Target, a flagellar export chaperone protein from Salinisphaera (possibly a single domain of it): MNEQQQDIVAGYAALLELNKKMIEIAVAGEWENLVEMKSEHLCQVETLMSIEYDVAVNDAFREAKRAVLIQIAATEQELRDRLQLRMDELSGAISQARSQRRVKKAYEKAAIC

Starting design, a 63-residue minibinder: SVEALLEEAKEILKESSSEESIIRVSDLLPKASYAQAKEIFRSNAKNDPVLEELFEDVFGEPQ

The two are predicted to dock like this:
């Protein structure tokens, strides 16, 4: 791989490390820090894509990039799962209260006073 | 857009740290992450069946 290709692969590796950090922040429930780190991640993605636009492609580069992308996909999925779990916990409490009220209303209607 | 979603999340957290605000941010962040990751994989998945399959598995876009 040439120097440009190595820099691109390193760029994807940096994105992977940001994903790992974001997962830790999400587990800790530090929402403001999570939003800020996602903003940094966005900036790095935009920079990387602009640089990669003109970079030559060969099999070694593609293979190295794919190995990192597989890990990025795994960490993206884990981050999404963690955020979904937290959202379900909070929404579940609200949804459970709403669902219990609907069930109570339906029961009262069926009782017909 | 990803930038718009993140700015909305920042504004929500500036105004309040209530459970309702956290739920809203928890909804916005995955959407922003999904949109940006989708862009990365779409550009790299062209003529790469491994990445195409991975894209479908991770981001849930059916054929």
């Amino acid at each position: 791989m040439n120097e440009q290709q190595q820099d691109i692969v390193a760029g994807y590796a940096a994105l992977l490390e940001l994903n790992k950090k974001m997962i830790e922040i999400a587990v800790a429930g530090e929402w403001e820090n999570l939003v800020e780190m996602k903003s940094e991640h966005l900036c790095q993605v935009e920079t990387l894509m602009s640089i990669e636009y003109d970079v030559a492609v060969n099999d070694a580069f593609r293979e190295a990039k794919r190995a990192v992308l597989i890990q990025i996909a795994a960490t993206e999925q884990e981050l999404r799962d963690r955020l979904q779990l937290r959202m379900d916990e909070l929404s579940g409490a609200i949804s459970q209260a709403r669902s219990q009220r609907r069930v109570k209303k339906a029961y009262e209607k069926a009782a017909i006073c | 857009s990803v930038e718009a979603l993140l700015e909305e999340a920042k504004e929500i957290l500036k105004e309040s740290s209530s459970e309702e605000s956290i739920i809203r941010v928890s909804d916005l962040l995955p959407k922003a992450s999904y949109a940006q990751a989708k862009e990365i994989f779409r550009s790299n998945a062209k003529n790469d069946p491994v990445l195409e399959e991975l894209f479908e598995d991770v981001f849930g876009e059916p054929q």

The site was a helical surface running from target W31 and L90 at one end to Y12, K65 and R66 at the other, with hydrophobic side chains flanked by charged ones. The binder's second helix lay along it, with the first and third helices on either side. All structures and binding effects described here were computed, and none was measured.

## Candidate 1: S43F

S43F was predicted to strengthen binding. The serine, in the binder's second helix, had no steady partner, whereas phenylalanine lay against target M49 and E52. The ring probably covered surface that serine was too short to reach. This design became the baseline.

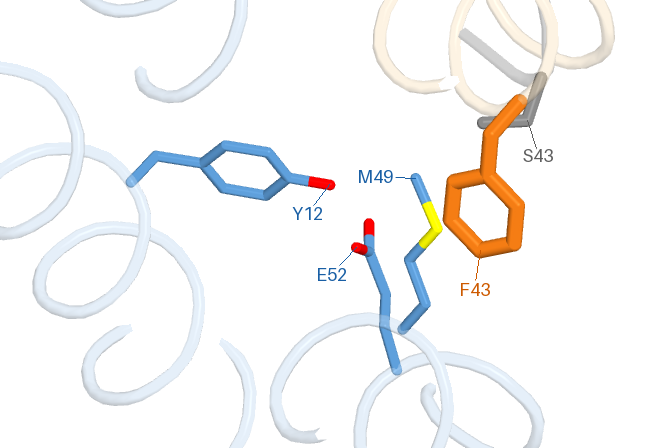
S43F beside target Y12, M49 and E52, with the old side chain gray, the new one orange and target residues blue. Each close-up shows one of several predicted models, with close polar atoms joined by dashes; a bond that most other predictions lack is treated as absent in the text.

## Candidate 2: S33R, D48E, L51H

Together, S33R, D48E and L51H ranked far lower. Arginine formed a salt bridge with target E76 but brought its positive charge close to R80. In the binder's loop, E48 paired with target R62 instead of R66, and H51 in the third helix lost leucine's contact with R66. Repulsion or the loosened hold on R66 could have contributed, and all three swaps were dropped.

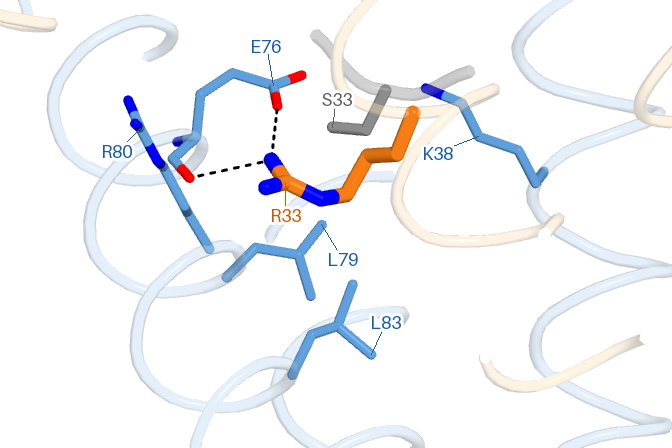
S33R among target K38, E76, L79, R80 and L83.

## Candidate 3: Q36T, N44Q, L54M

The combination of Q36T, N44Q and L54M was predicted to be tolerated. Threonine only grazed target V45, where glutamine had rested. Q44 added a hydrogen bond to target E52, and M54 met target I70 as leucine had. With no net gain, the baseline stood.

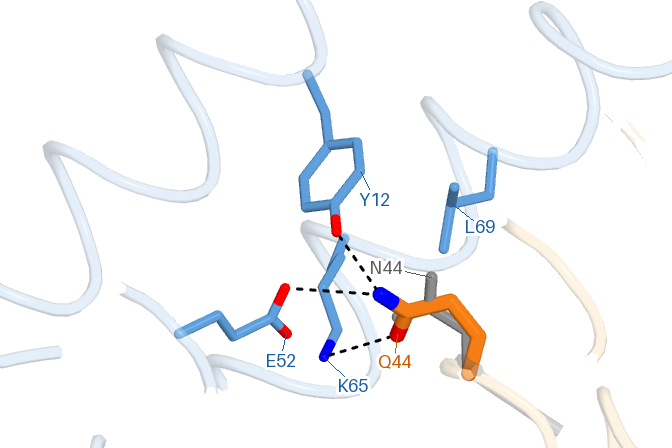
N44Q with target Y12, E52, K65 and L69.

## Candidate 4: L6R

L6R was predicted to be severely damaging and was discarded. This first-helix leucine had sat against target K38 and L42. The arginine could not be placed reliably, so its contacts are unknown, although a positive charge near K38 is a plausible liability.

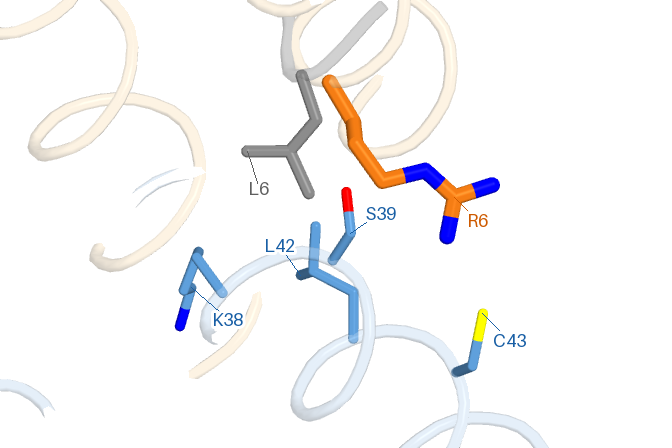
L6R near target K38, S39 and L42.

## Candidate 5: F43M

With F43M, the design came out behind in the prediction. Methionine kept the contact with target M49 but lost E52, while binder Q36 gained hydrogen bonds to target K38 and H41. These mixed changes do not settle the cause. Phenylalanine stayed.

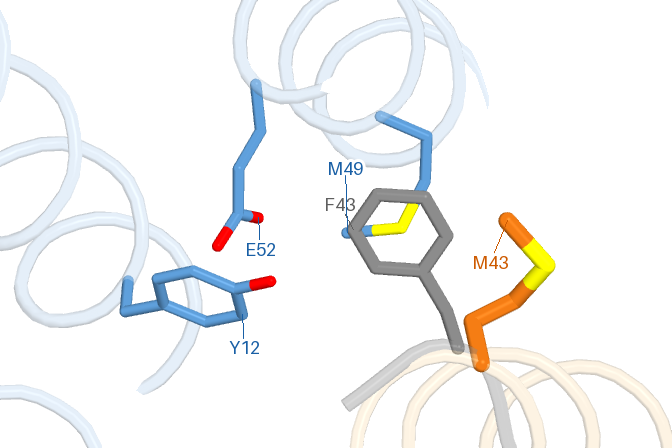
F43M beside target Y12, M49 and E52.

## Candidate 6: S26L

The S26L design was predicted to bind more tightly. Serine, in the second helix, had touched target W31 and M87, and leucine extended this to L83 and R86. A nonpolar side chain probably filled this largely hydrophobic patch better than a small hydroxyl-bearing one. The swap joined F43 in the baseline.

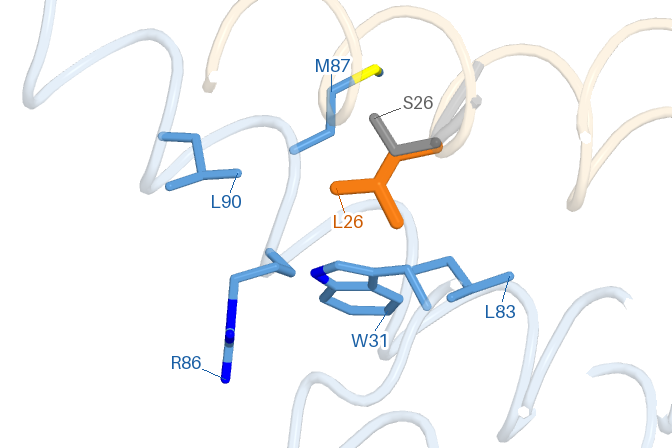
S26L among target W31, L83, R86, M87 and L90.

## Candidate 7: K10R, S33V, Q36T

K10R, S33V and Q36T together ranked higher. In the first helix, R10 kept the hydrogen bond to target S39 and traded a contact with V35 for a salt bridge to E36. V33 gave up serine's hydrogen bonds to target E76 and R80 and nestled among K38, E76, L79 and R80, whose carbon stems can accommodate a nonpolar neighbour. Binder T36 hydrogen-bonded to target K38 and touched H41 as well as V45. All three were carried forward, though none can be credited alone.

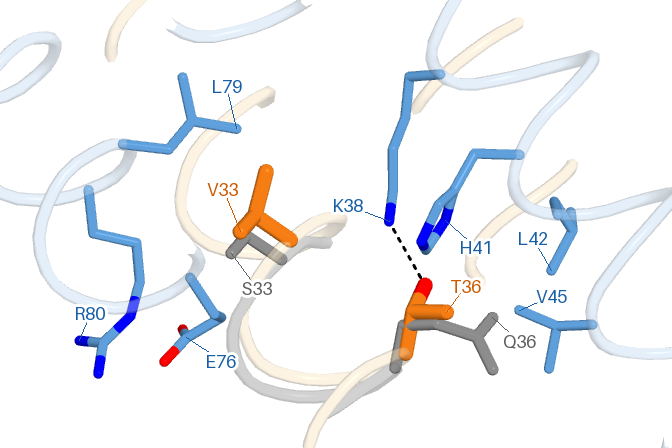
S33V and Q36T with target K38, H41, V45, E76, L79 and R80.

## Candidate 8: E19P

E19P left predicted binding essentially unchanged. Glutamate had leaned on target L90, and proline met I94 instead. The position lies near the start of the second helix, where proline is often accommodated. The swap was not kept.

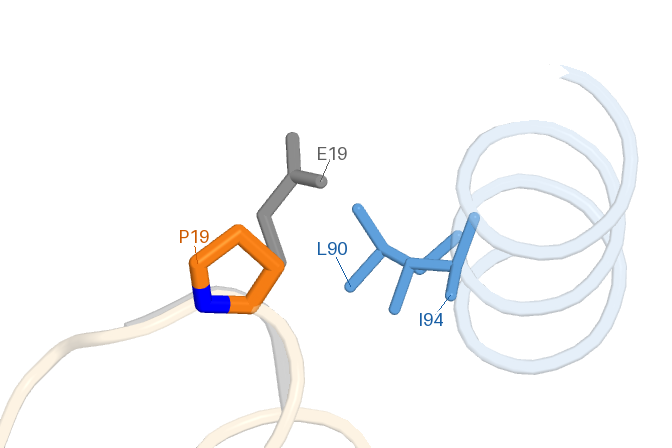
E19P next to target L90 and I94.

## Candidate 9: N44Q

On its own, N44Q was predicted to be tolerated. Glutamine preserved the hydrogen bonds to target Y12 and K65 and again added one to E52, while binder I40 lost touch with target M49. An extra hydrogen bond need not help, since polar groups give up water to make it. Asparagine remained.

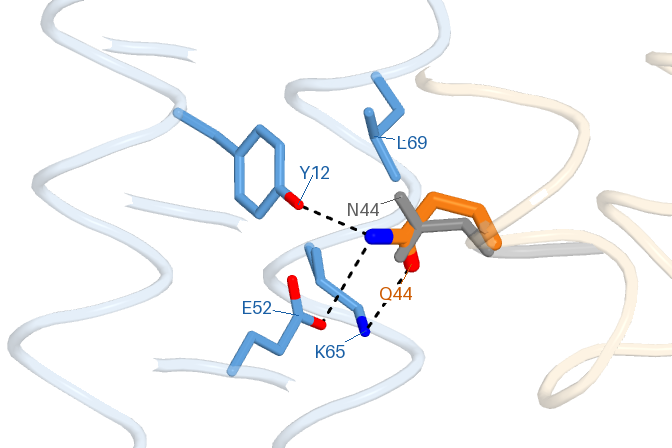
N44Q with target Y12, E52, K65 and L69.

## Candidate 10: L13W

L13W was predicted to weaken binding. Tryptophan in the first helix met the same target residues as leucine, W31 and E32, but binder E19, I23 and L26 lost contacts with target L90, M87 and L83, respectively. The bulky ring may have nudged the second helix away. Leucine was retained.

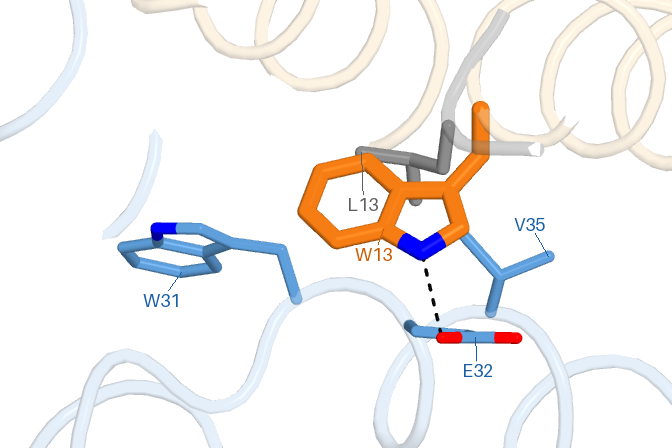
L13W beside target W31, E32 and V35.

## Candidate 11: Y34H

After Y34H, the design ranked about level with the baseline. Histidine lay against target R80 as tyrosine had, and added hydrogen bonds to E76 and R80. Water may have satisfied those charged groups equally well, and the swap was set aside.

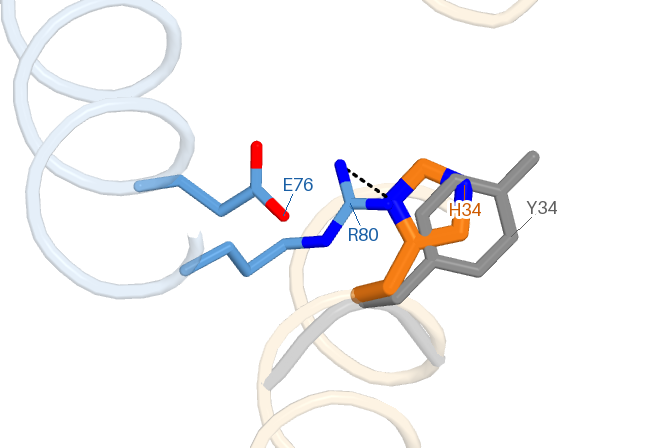
Y34H with target E76 and R80.

## Candidate 12: E3I

The prediction for E3I was neutral. It removed a negative charge near target E46, but isoleucine only brushed L42. This first-helix position was probably too peripheral for either effect to matter, and glutamate stayed.

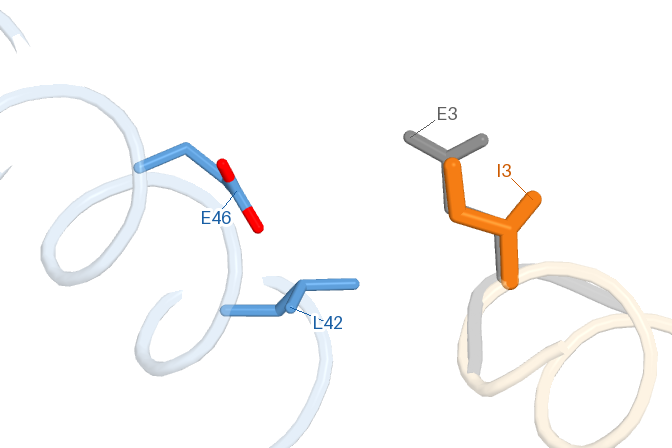
E3I near target L42 and E46.

## Candidate 13: E3D, L6H, L26F

A design carrying E3D, L6H and L26F was predicted to bind much more weakly. D3 still placed a negative charge near target E46. H6 added hydrogen bonds to target V35 and S39, and F26 reached L90 in addition to leucine's partners. The richer contacts do not explain the decline. Crowding by either ring is possible, but the swaps were not separated, and none was kept.

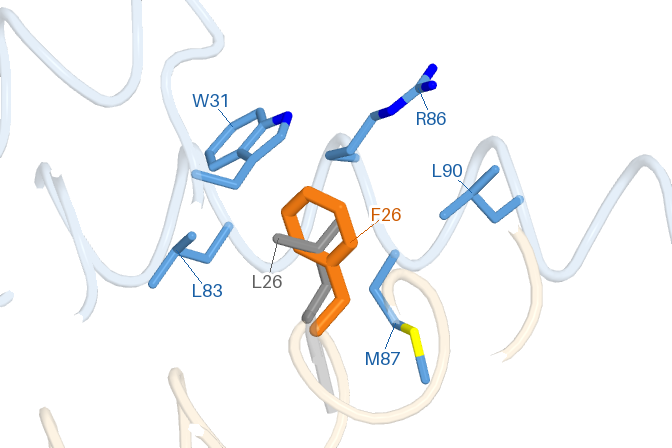
L26F among target W31, L83, R86, M87 and L90.

## Candidate 14: I23V

I23V made no appreciable difference to the ranking. The shorter side chain, in the second helix, kept target L90 and lost M87, suggesting that the latter contact was dispensable. The baseline was unchanged.

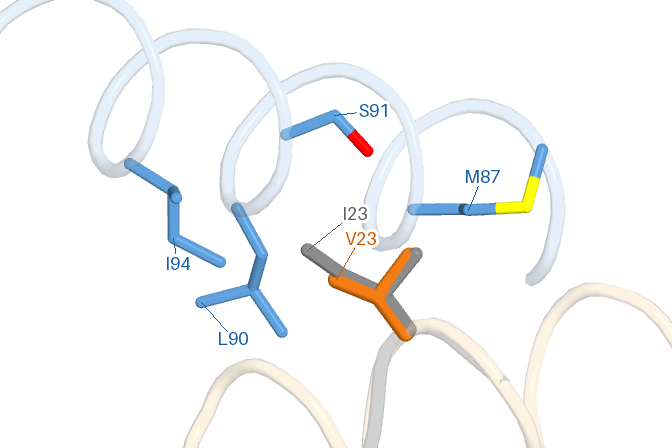
I23V facing target M87, L90 and I94.

## Candidate 15: I23A

I23A was also predicted to be tolerated. Alanine scarcely reached target M87 and L90, both of which isoleucine had contacted. Binder I22 and L26 may have covered this end of the site well enough without it. Isoleucine remained.

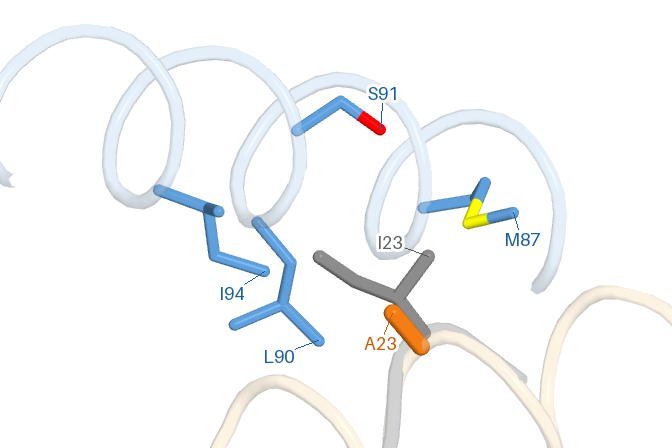
I23A facing target M87, L90 and I94.

## Candidate 16: L6Q

L6Q came out even in the prediction. Leucine had been touching target K38 and S39, while glutamine hydrogen-bonded to K38 and lay against L42. The position therefore accepted an uncharged polar residue, consistent with arginine's charge or size having been the earlier problem. The swap was not adopted.

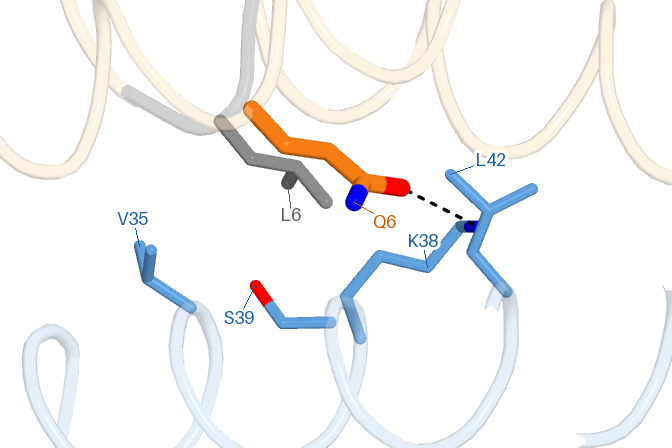
L6Q with target V35, K38, S39 and L42.

## Candidate 17: L26M, V33S, A37L

L26M, V33S and A37L came out far behind in the prediction. Methionine kept leucine's partners. Serine regained a hydrogen bond to target E76 but lost K38 and L79, and binder T36 lost its hydrogen bond to target K38. L37 touched target A73 as well as E76. Poorer packing at binder position 33 or excess bulk at 37 could have been responsible, and the set was dropped.

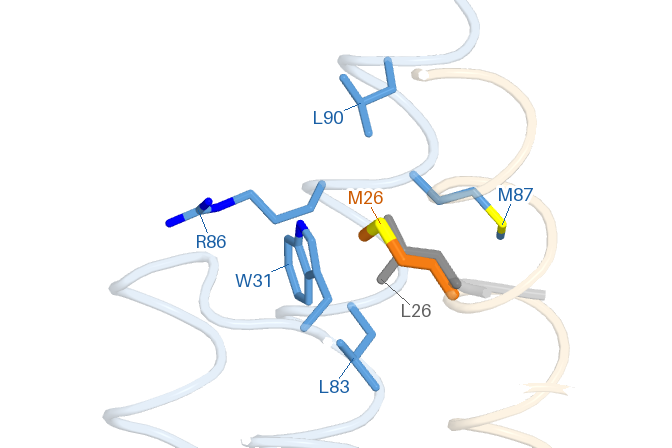
L26M among target W31, L83, R86, M87 and L90.

## Candidate 18: F43V

F43V ranked about the same as the baseline and was not carried forward. Valine held on to target M49 and lost E52, as methionine had on an earlier baseline with a poorer predicted result. Losing E52 was thus not always costly, and the contacts do not explain the difference.

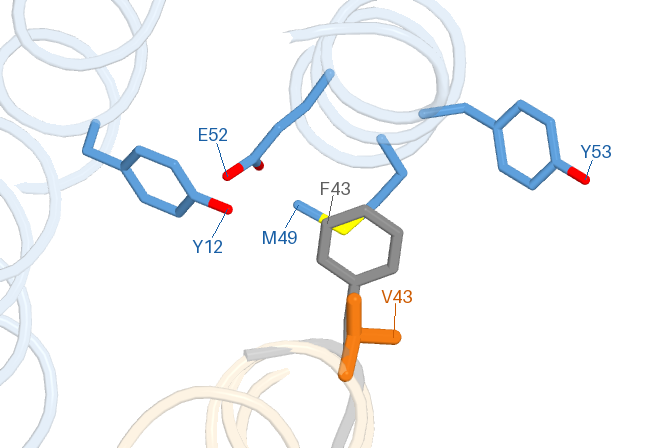
F43V beside target M49, E52 and Y53.

## The final design

The best design was candidate 7, which carried K10R, S26L, S33V, Q36T and S43F. It ranked far higher than the start, and its interface was predicted with confidence.

Final sequence: SVEALLEEAREILKESSSEESIIRVLDLLPKAVYATAKEIFRFNAKNDPVLEELFEDVFGEPQ

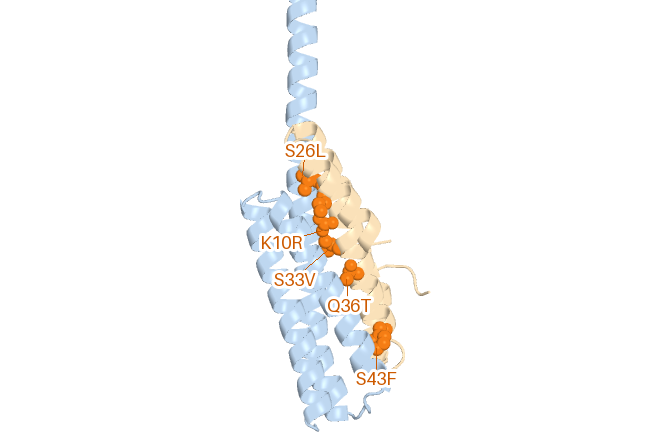
The final complex, with the target pale blue, the binder pale orange and the side chains that differ from the start as orange spheres.

## What this target wants

The predictions favored a second helix that presented nonpolar side chains along the site. The clearest single gains were leucine at binder position 26, against target W31, L83, R86 and M87, and phenylalanine at 43, against M49, although valine later served about as well there. Binder V33 between target K38 and R80, T36 hydrogen-bonded to K38, and R10 paired with target E36 were favored as a group.

Binder I22, L29, P30, I40 and F41 supplied further packing but were never varied. At the loop end, either asparagine or glutamine at binder position 44 suited target Y12 and K65, while binder D48 and L51 engaged target R66. Binder positions 3, 19, 23 and 34 accepted the swaps tried singly, and extra hydrogen bonds at 6, 34 or 44 brought no predicted gain.

The predictions argued against arginine at binder position 6, tryptophan at 13 and methionine at 43. Arginine or a return to serine at 33, histidine at 6 or 51, phenylalanine or methionine at 26, leucine at 37 and glutamate at 48 appeared only in combinations that ranked far lower, so they call for caution without being individually implicated.